A protein surface that mixes oily side chains, charges of both signs and loops rich in small residues asks several things of a binder at once. Covering the nonpolar parts pays, but every polar group that loses its water needs a new partner. That is the problem posed by this site on a DUF4258 domain-containing protein from Burkholderiales.

The target sequence: MPRKPTKNQWETLIRHLSVESGSVFFTRHALARMRERQITRLQVLEVLQRGVIRREPEPDIKTGHTLCRMERAITGRNIGVVLALEDASAGAGIVVTALLIGE

The binder is a 124-residue nanobody, which starts as: QVQLVESGGGLVQPGGSLRLSCAASGFDFSKAFMNWVRQPPGKGLEWVSGILGSGDNDVYADSVEGRFTIIRDNDKKMVYLQMTSLKTEDTAVYYCAKDGFRPPGRGRGRFKHEGQGTQVTVSS

In silico complex, binder last:
Amino acid sequence: MPRKPTKNQWETLIRHLSVESGSVFFTRHALARMRERQITRLQVLEVLQRGVIRREPEPDIKTGHTLCRMERAITGRNIGVVLALEDASAGAGIVVTALLIGE
Amino acid sequence: QVQLVESGGGLVQPGGSLRLSCAASGFDFSKAFMNWVRQPPGKGLEWVSGILGSGDNDVYADSVEGRFTIIRDNDKKMVYLQMTSLKTEDTAVYYCAKDGFRPPGRGRGRFKHEGQGTQVTVSS
């Protein structure tokens, strides 16, 4: 039986994708949310590179992809980034949204 | 067998518009990450745009953001690329591609295509 990927396995994948040019993509929705919340693309990448998962990743019913939320405090703001991944061996991740946690 | 058939290319002047179509068969289209990639003359493949199965999550390369729109129709198993404000640097063979990218590594991260593509030429 295939094992459910651990939070650490998801974090490792996300960090790997975030340092490879062309492996992380931004939806128009995510870009709009980033503009509204004054979250830069570089800050999103930092969250993906150095952040942690605090909520169990869950499947997106519409696509079957896994939604992972990475979190990190940057310059006094706790930033969350939701990334869609096909599975734990995905070659690309799609930033679905970015948000300020606790605001 | 996966089949992807591109169409809708042509010759257009700078600033013009064009809509590409991709007919898909042989796989569970509604769950696939569908993409457009292009190959400019004398260059390698370049990713243009992608869209998840729901149609809510469209993504774009910086070079086309704001000018191109990717659209999927799960009922008809079609993907479209609506191109506006075309520039000469958009000249390329455009391919429809199924699935996401592979994990990064030497020689990895390349885009894959199945069809013959459709030629877009932007010229005065």
């Amino acid at each position: 039986m295939p094992r459910k990927p651990t939070k650490n396995q998801w974090e490792t994948l996300i960090r790997h994708l975030s340092v490879e040019s062309g492996s992380v993509f931004f939806t128009r929705h995510a870009l709009a949310r980033m503009r509204e919340r004054q979250i830069t693309r570089l800050q999103v990448l930092e969250v993906l590179q150095r952040g942690v998962i605090r909520r169990e990743p869950e499947p997106d019913i519409k696509t079957g992809h896994t939604l992972c939320r990475m979190e990190r405090a940057i310059t006094g703001r706790n930033i969350g980034v939701v990334l869609a991944l096909e599975d734990a061996s995905a070659g690309a991740g799609i930033v679905v949204t970015a948000l300020l946690i606790g605001e | 067998q996966v089949q992807l058939v591109e169409s809708g290319g042509g010759l257009v002047q700078p600033g013009g518009s064009l809509r590409l179509s991709c007919a898909a068969s042989g796989f569970d289209f509604s769950k696939a990450f569908m993409n457009w990639v292009r190959q400019p003359p004398g260059k390698g493949l370049e990713w243009v745009s992608g869209i998840l199965g729901s149609g809510d999550n469209d993504v774009y390369a910086d070079s086309v953001e704001g000018r191109f729109t990717i659209i999927r129709d799960n009922d008809k198993k079609m993907v479209y690329l609506q191109m506006t404000s075309l520039k000469t640097e958009d000249t390329a063979v455009y391919y429809c591609a199924k699935d996401g990218f592979r994990p990064p590594g030497r020689g990895r991260g390349r885009f894959k295509h199945e069809g013959q593509g459709t030629q877009v030429t932007v010229s005065s």

Every structure and outcome here is a computer prediction, based on how a model judges the interface, and none is measured. Each variant is made from the best design so far, called the template. Swaps are always in the nanobody, either in its binding loops (CDR1, CDR2 and CDR3) or in the supporting framework.

The pair K31→N in CDR1 and V59→W in CDR2, compared with the starting template, is predicted to reduce affinity for the target. One swap removes a positive charge and the other adds a large ring. Neither design settles into a reliable position on the target, so contacts cannot explain the loss.

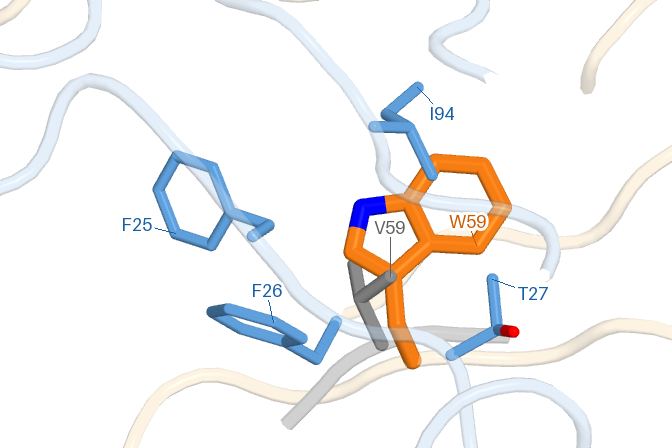
V59→W near target F25, F26, T27 and I94, with the old side chain in gray, the new one in orange and target residues in blue. The close-ups each come from a single predicted structure, whose polar contacts are dashed; only those that persist from model to model count as bonds in the text.

When G53→Y in CDR2 and G107→R in the framework are introduced, the modelled complex is weaker. Both replace flexible glycine with something bulky, which could restrict the backbone, but the binding geometry is too uncertain to say.

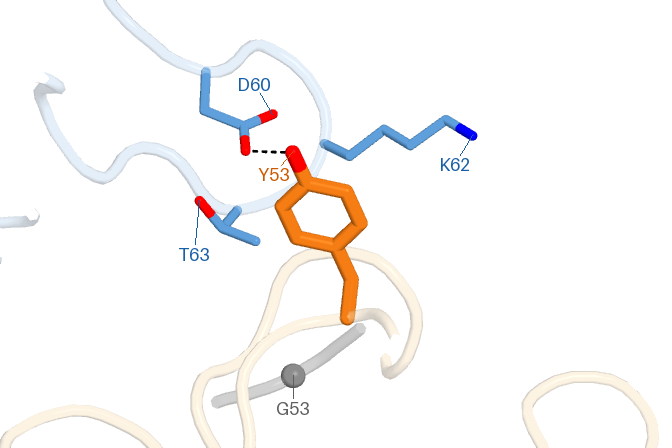
G53→Y beside target D60, K62 and T63.

If R102→N is made in CDR3, predicted binding is comparable. The arginine has no dependable placement, and the shorter, neutral asparagine finds no lasting partner on the target. The starting design remains the template.

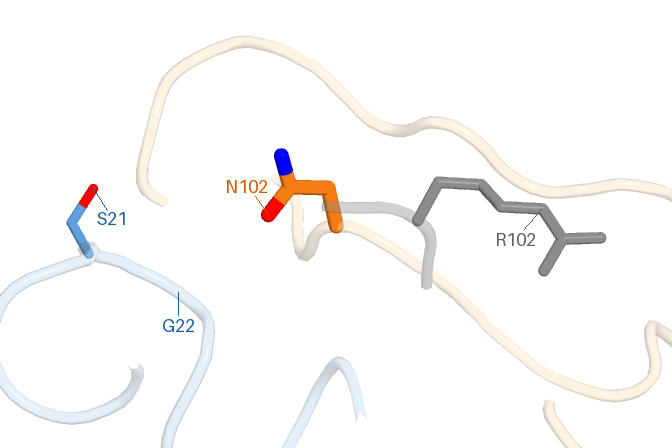
R102→N near target S21 and G22, with the old binder laid onto the new pose.

With D58→L and V59→G installed in CDR2, the nanobody is expected to be an inferior binder. A negative charge turns oily and its neighbour loses its side chain. With no trustworthy pose before or after, neither swap can be singled out.

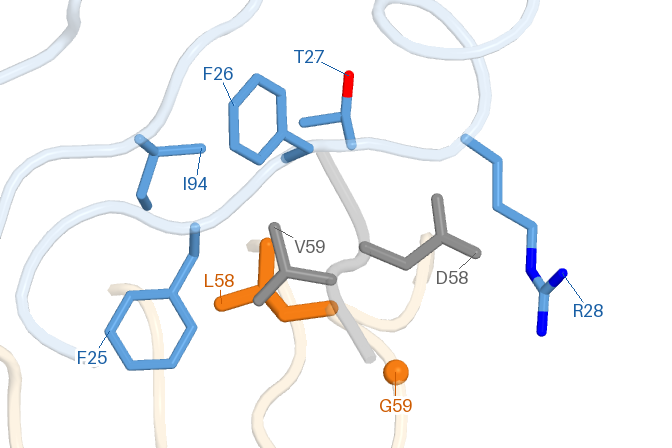
D58→L and V59→G alongside target F25, F26, T27, R28 and I94.

N57→D in CDR2 is predicted to lower affinity relative to the template. Aspartate keeps roughly the shape of asparagine while adding a negative charge, so charge may be unwelcome here, although the unresolved interface cannot confirm it.

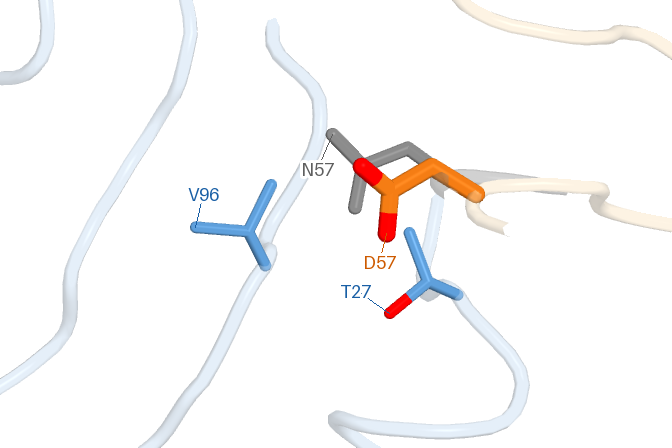
N57→D near target T27 and V96.

When F101→M and P104→A enter CDR3, the computed complex is about as tight as before. M101 takes a definite position against target F25, A92 and I94, while A104 makes no stable contact. Methionine suits such nonpolar company, yet the pair brings no clear gain and is left behind.

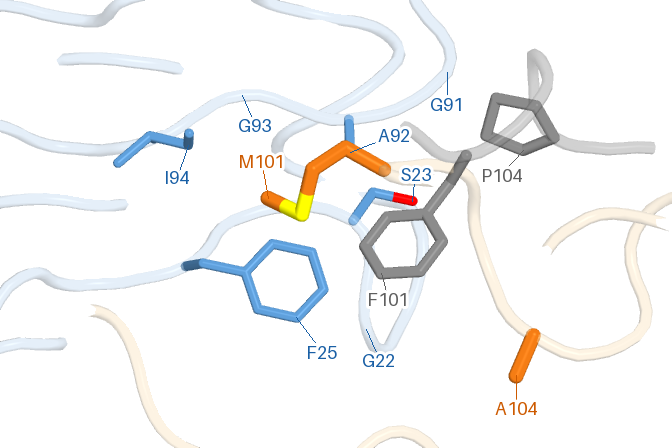
F101→M and P104→A with target residues including F25, A92 and I94.

If D99→Y is made in CDR3, binding is predicted to be better. Where the aspartate has no settled position, the tyrosine lies against target F25, G91 and A92 and hydrogen bonds to the backbone of G91. Its ring probably covers this nonpolar patch more comfortably than a carboxylate can, while still offering a polar tip. This variant becomes the template.

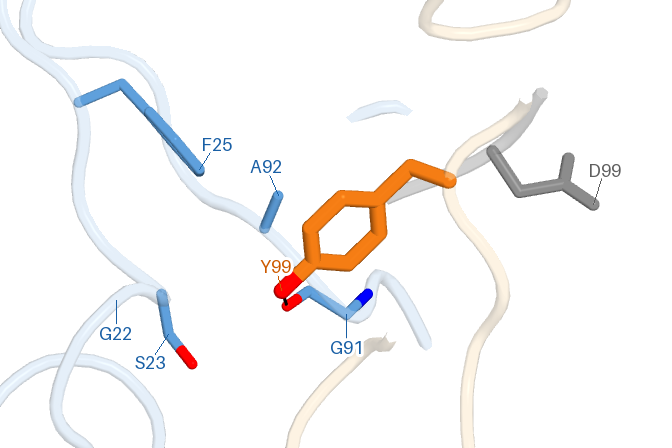
D99→Y by target F25, G91 and A92, with the old binder superimposed on the new pose.

With G53→A and Y99→D installed, the nanobody is expected to be a far inferior binder. In the template, G53 only grazes target H65 and Y99 covers the patch around target F25. After the swaps, the pose is uncertain again. Losing the tyrosine is a likely cause, though the alanine may contribute.

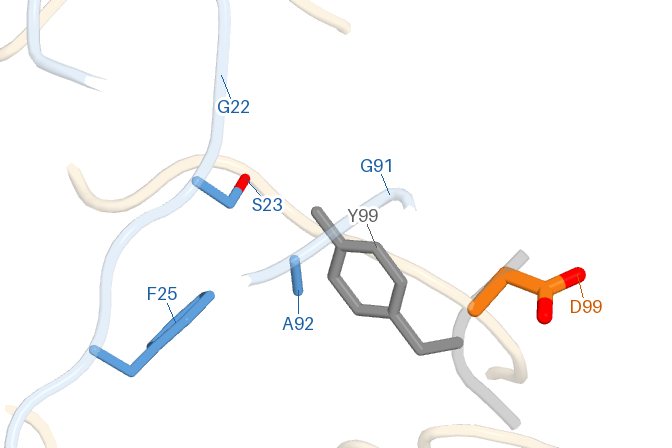
Y99→D near target G22, S23, F25, G91 and A92.

D56→H in CDR2, compared with the template, is predicted to preserve affinity. The aspartate has no regular partner, whereas the histidine rests against target K62. That extra contact brings no evident benefit, and D56 stays.

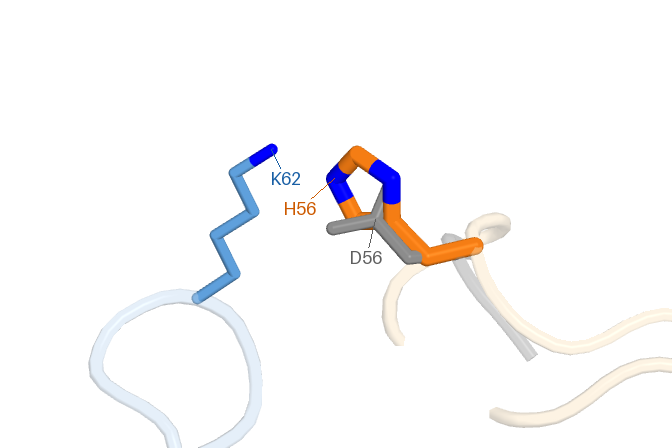
D56→H next to target K62.

When K31→R is introduced, the modelled complex is tighter. Lysine merely brushes target T63 and E86. Arginine presses against target G64 and hydrogen bonds to the backbones of G64 and E86, while its own backbone bonds to target H65. Its branched tip can donate hydrogen bonds in several directions, which plausibly outweighs the loss of a bond between the backbone of binder F68 and target R28. R31 joins the template.

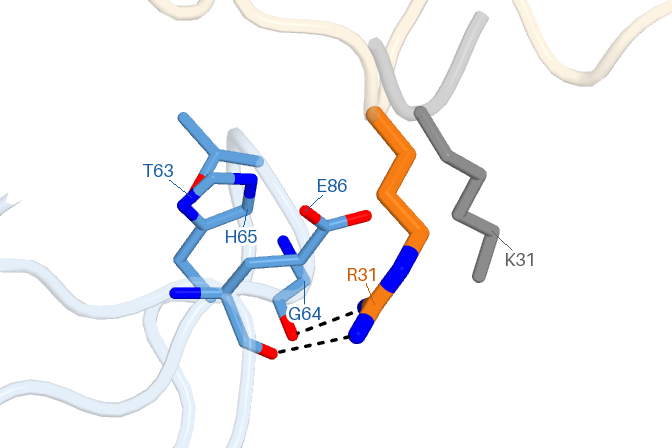
K31→R among target T63, G64, H65 and E86.

If F101→N and the framework swap R110→G are made, binding is expected to improve. Unlike the phenylalanine, which has no consistent contact, N101 just reaches target E86, D87 and S89, a polar stretch that should suit an amide. Position 110 has no lasting contact either way, and binder R102 gains packing against target G91. Both swaps carry forward, with the credit undivided.

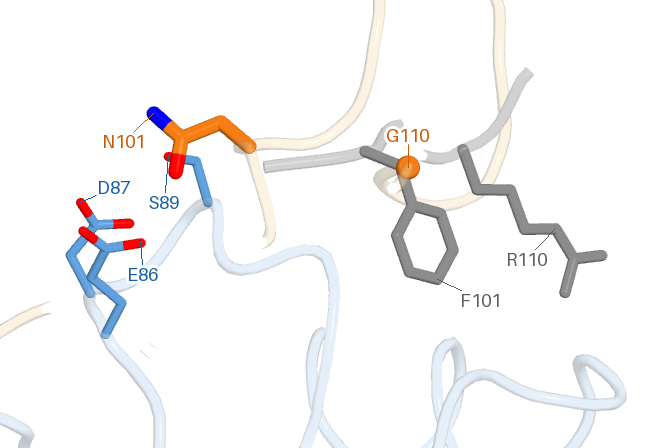
F101→N and R110→G with target E86, D87 and S89, the old binder overlaid on the new pose.

With S30→Q in CDR1 and N57→G installed, the design is predicted to be a superior binder. Serine only skims target K62 and T63, but the longer glutamine hydrogen bonds to the backbone of K62. Glycine gives up most of the asparagine's contact with target T27.

Elsewhere, binder S54 settles against target K62, binder L52 leaves target H65, and binder Y99 and R108 lose their hydrogen bonds to the backbones of target G91 and S21, respectively. A closer fit around target K62 may offset those losses. Both swaps enter the template.

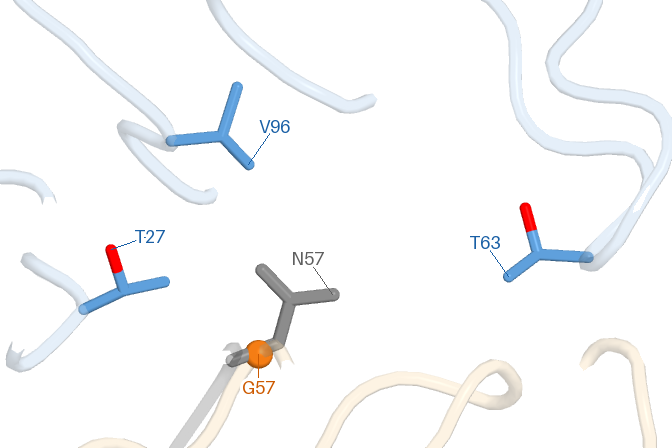
N57→G near target T27, T63 and V96.

L52→V in CDR2 together with P104→T is predicted to reduce affinity sharply against the template. Valine meets target I94 just as leucine does, and position 104 has no stable contact in either form. A shorter side chain or a looser CDR3 might matter, but the contacts do not account for so large a drop.

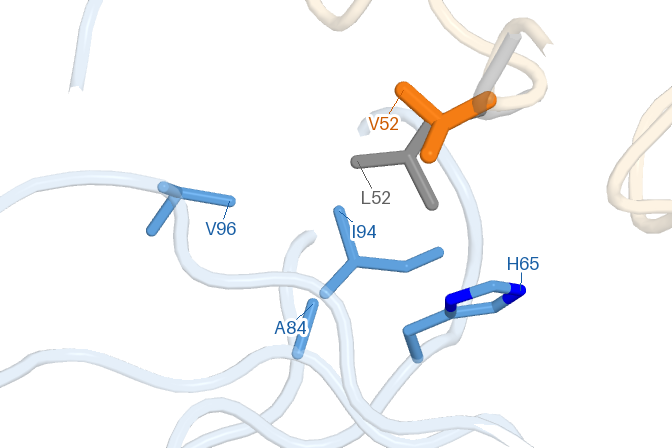
L52→V with target H65, A84, I94 and V96.

When Q30→S and D58→E are introduced, the computed complex is weaker. Position 30 loses its hydrogen bond to target K62. E58 keeps the backbone-to-backbone bond with target R28 but loses the aspartate's salt bridge to it, suggesting that length matters as well as charge. Binder Y60 and E65 pick up contacts with target R28, and binder R108 regains its bond to target S21, apparently without making up the difference.

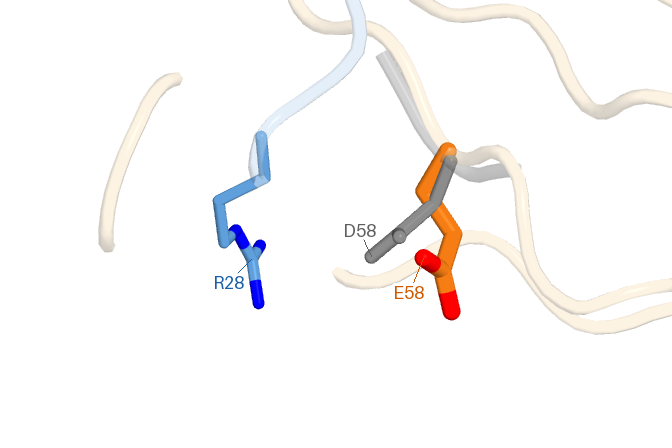
D58→E beside target R28.

If G57→Q and R102→Q are made, predicted binding is much poorer. Glycine grazes target T27, and Q57 adds only glancing contacts with target D60, T63 and V96. Position 102 loses its charge while staying in light contact with target G91, and binder Y99 recovers its hydrogen bond to that residue. These modest changes leave the size of the loss unexplained.

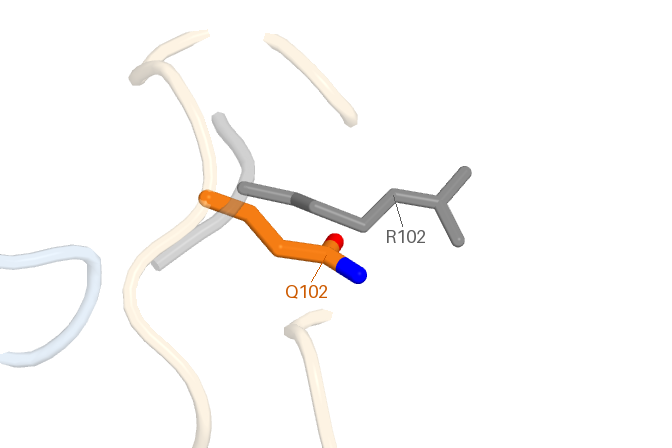
R102→Q, with no target residue close enough to draw.

With Y99→D and P104→L installed, the nanobody is expected to prove a much worse binder. The tyrosine's packing against target F25, G91 and A92 disappears, along with the hydrogen bond it makes in this template to the backbone of target G22. Neither new residue finds a steady partner.

The pose also moves. Binder R31 loses its bonds to target G64 and E86, and binder F33 leaves target F25, while binder L52, Y60 and P103 make new contacts. Although the leucine's share is unknown, this fits the idea that Y99 anchors the wider interface.

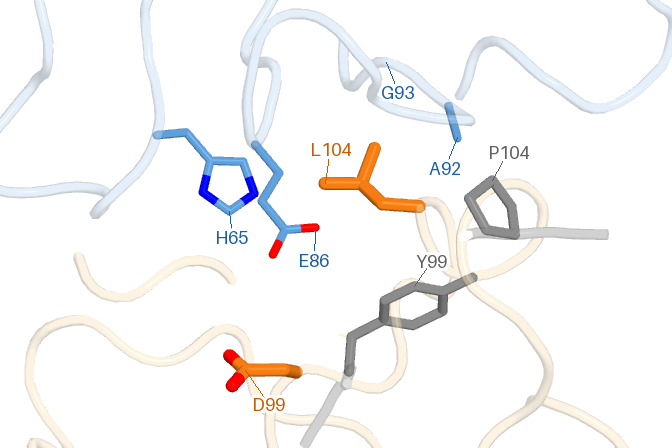
Y99→D and P104→L with target H65, E86, A92 and G93, the old binder laid onto the new pose.

G53→P, compared with the template, is predicted to cut affinity greatly. Glycine hardly reaches target T63, whereas proline presses against target T63 and H65. The nanobody shifts, and its R31 loses the hydrogen bonds to target G64, H65 and E86. The rigid ring seems to gain local contact at the cost of dislodging CDR1.

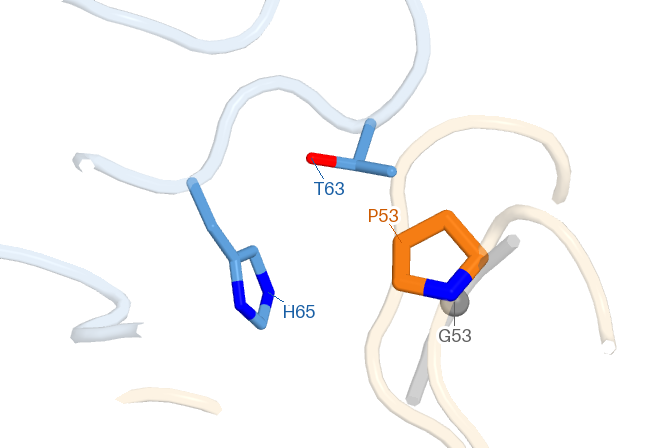
G53→P against target T63 and H65.

When D56→H is introduced into the current template, the modelled complex is far weaker. Neither residue holds a contact with the target, and binder Y60 and E65 actually gain contacts with target R28, as does binder Y99 with target G91. The contacts offer no explanation. The same swap is neutral in an earlier template, so its effect evidently depends on the surrounding sequence.

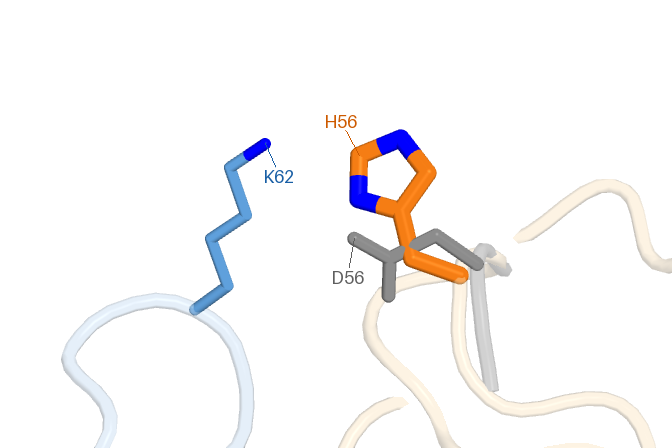
D56→H shown with target K62.

If G55→S in CDR2 and P104→R are made, binding is predicted to be better. Serine supplies a hydrogen bond to target K62 where glycine has no lasting contact, while R104, like the proline, has no regular partner. Binder R31 adds packing and a salt bridge with target E86, and binder D56 forms a salt bridge with target R28. These polar links plausibly explain the gain, though neither swap is tested alone. Both are kept.

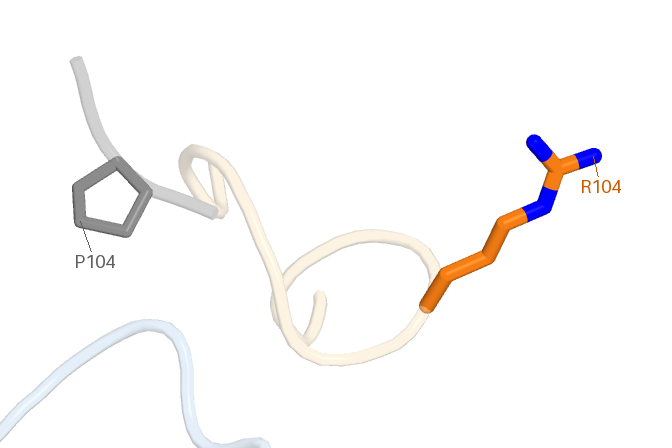
P104→R, with the old binder overlaid on the new pose and no target residue near enough to draw.

That variant is the best design overall, with a confidently modelled interface and far better predicted binding than the start. It carries S30→Q, K31→R, G55→S, N57→G, D99→Y, F101→N, P104→R and R110→G.

Its sequence: QVQLVESGGGLVQPGGSLRLSCAASGFDFQRAFMNWVRQPPGKGLEWVSGILGSSDGDVYADSVEGRFTIIRDNDKKMVYLQMTSLKTEDTAVYYCAKYGNRPRGRGRGGFKHEGQGTQVTVSS

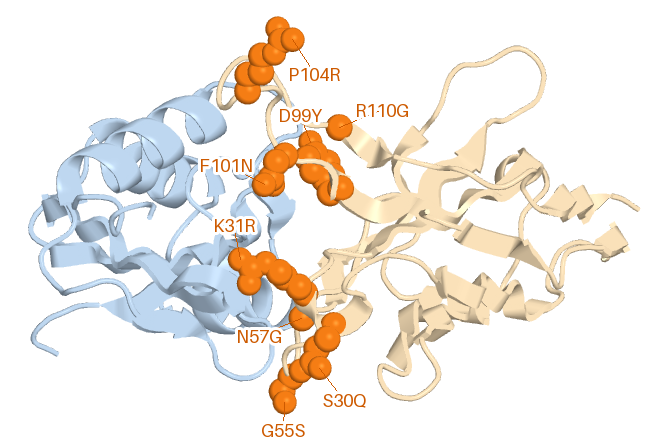
The whole final complex, with the target in pale blue, the binder in pale orange and side chains that differ from the start as orange spheres.

For this target, the predictions favor a nonpolar centre ringed by well-placed polar groups. Binder F33, W47, V59, Y99 and F111 gather around target F25, while binder F33 and L52 cover target I94. The clearest preferences, each supported by a single swap, are tyrosine at binder position 99, to cover target F25, G91 and A92, and arginine at 31, to bond with the target backbone at G64 and E86.

Around that centre, the favored design uses neutral hydrogen bonders: Q30 and S55 for target K62, and N101 for target D87. It also matches charges, with binder D56 and D58 facing target R28, binder D62 facing target R41, and binder R108 facing target E20. The long side chain of binder R102 lies along target L13, H16, A90 and G91. Most of these choices rest on paired swaps or on the final structure, so they are less certain individually.

The predictions argue against aspartate at binder position 99, proline in place of G53 and, once the surrounding interface has formed, histidine at 56. Every variant that replaces G53 or D58 fares worse, as do those with aspartate or glutamine at 57 or valine at 52, although most include another swap. What they favor is keeping 53 and 57 small, keeping the nonpolar patch covered, and adding polar contacts that leave Y99 and R31 in place.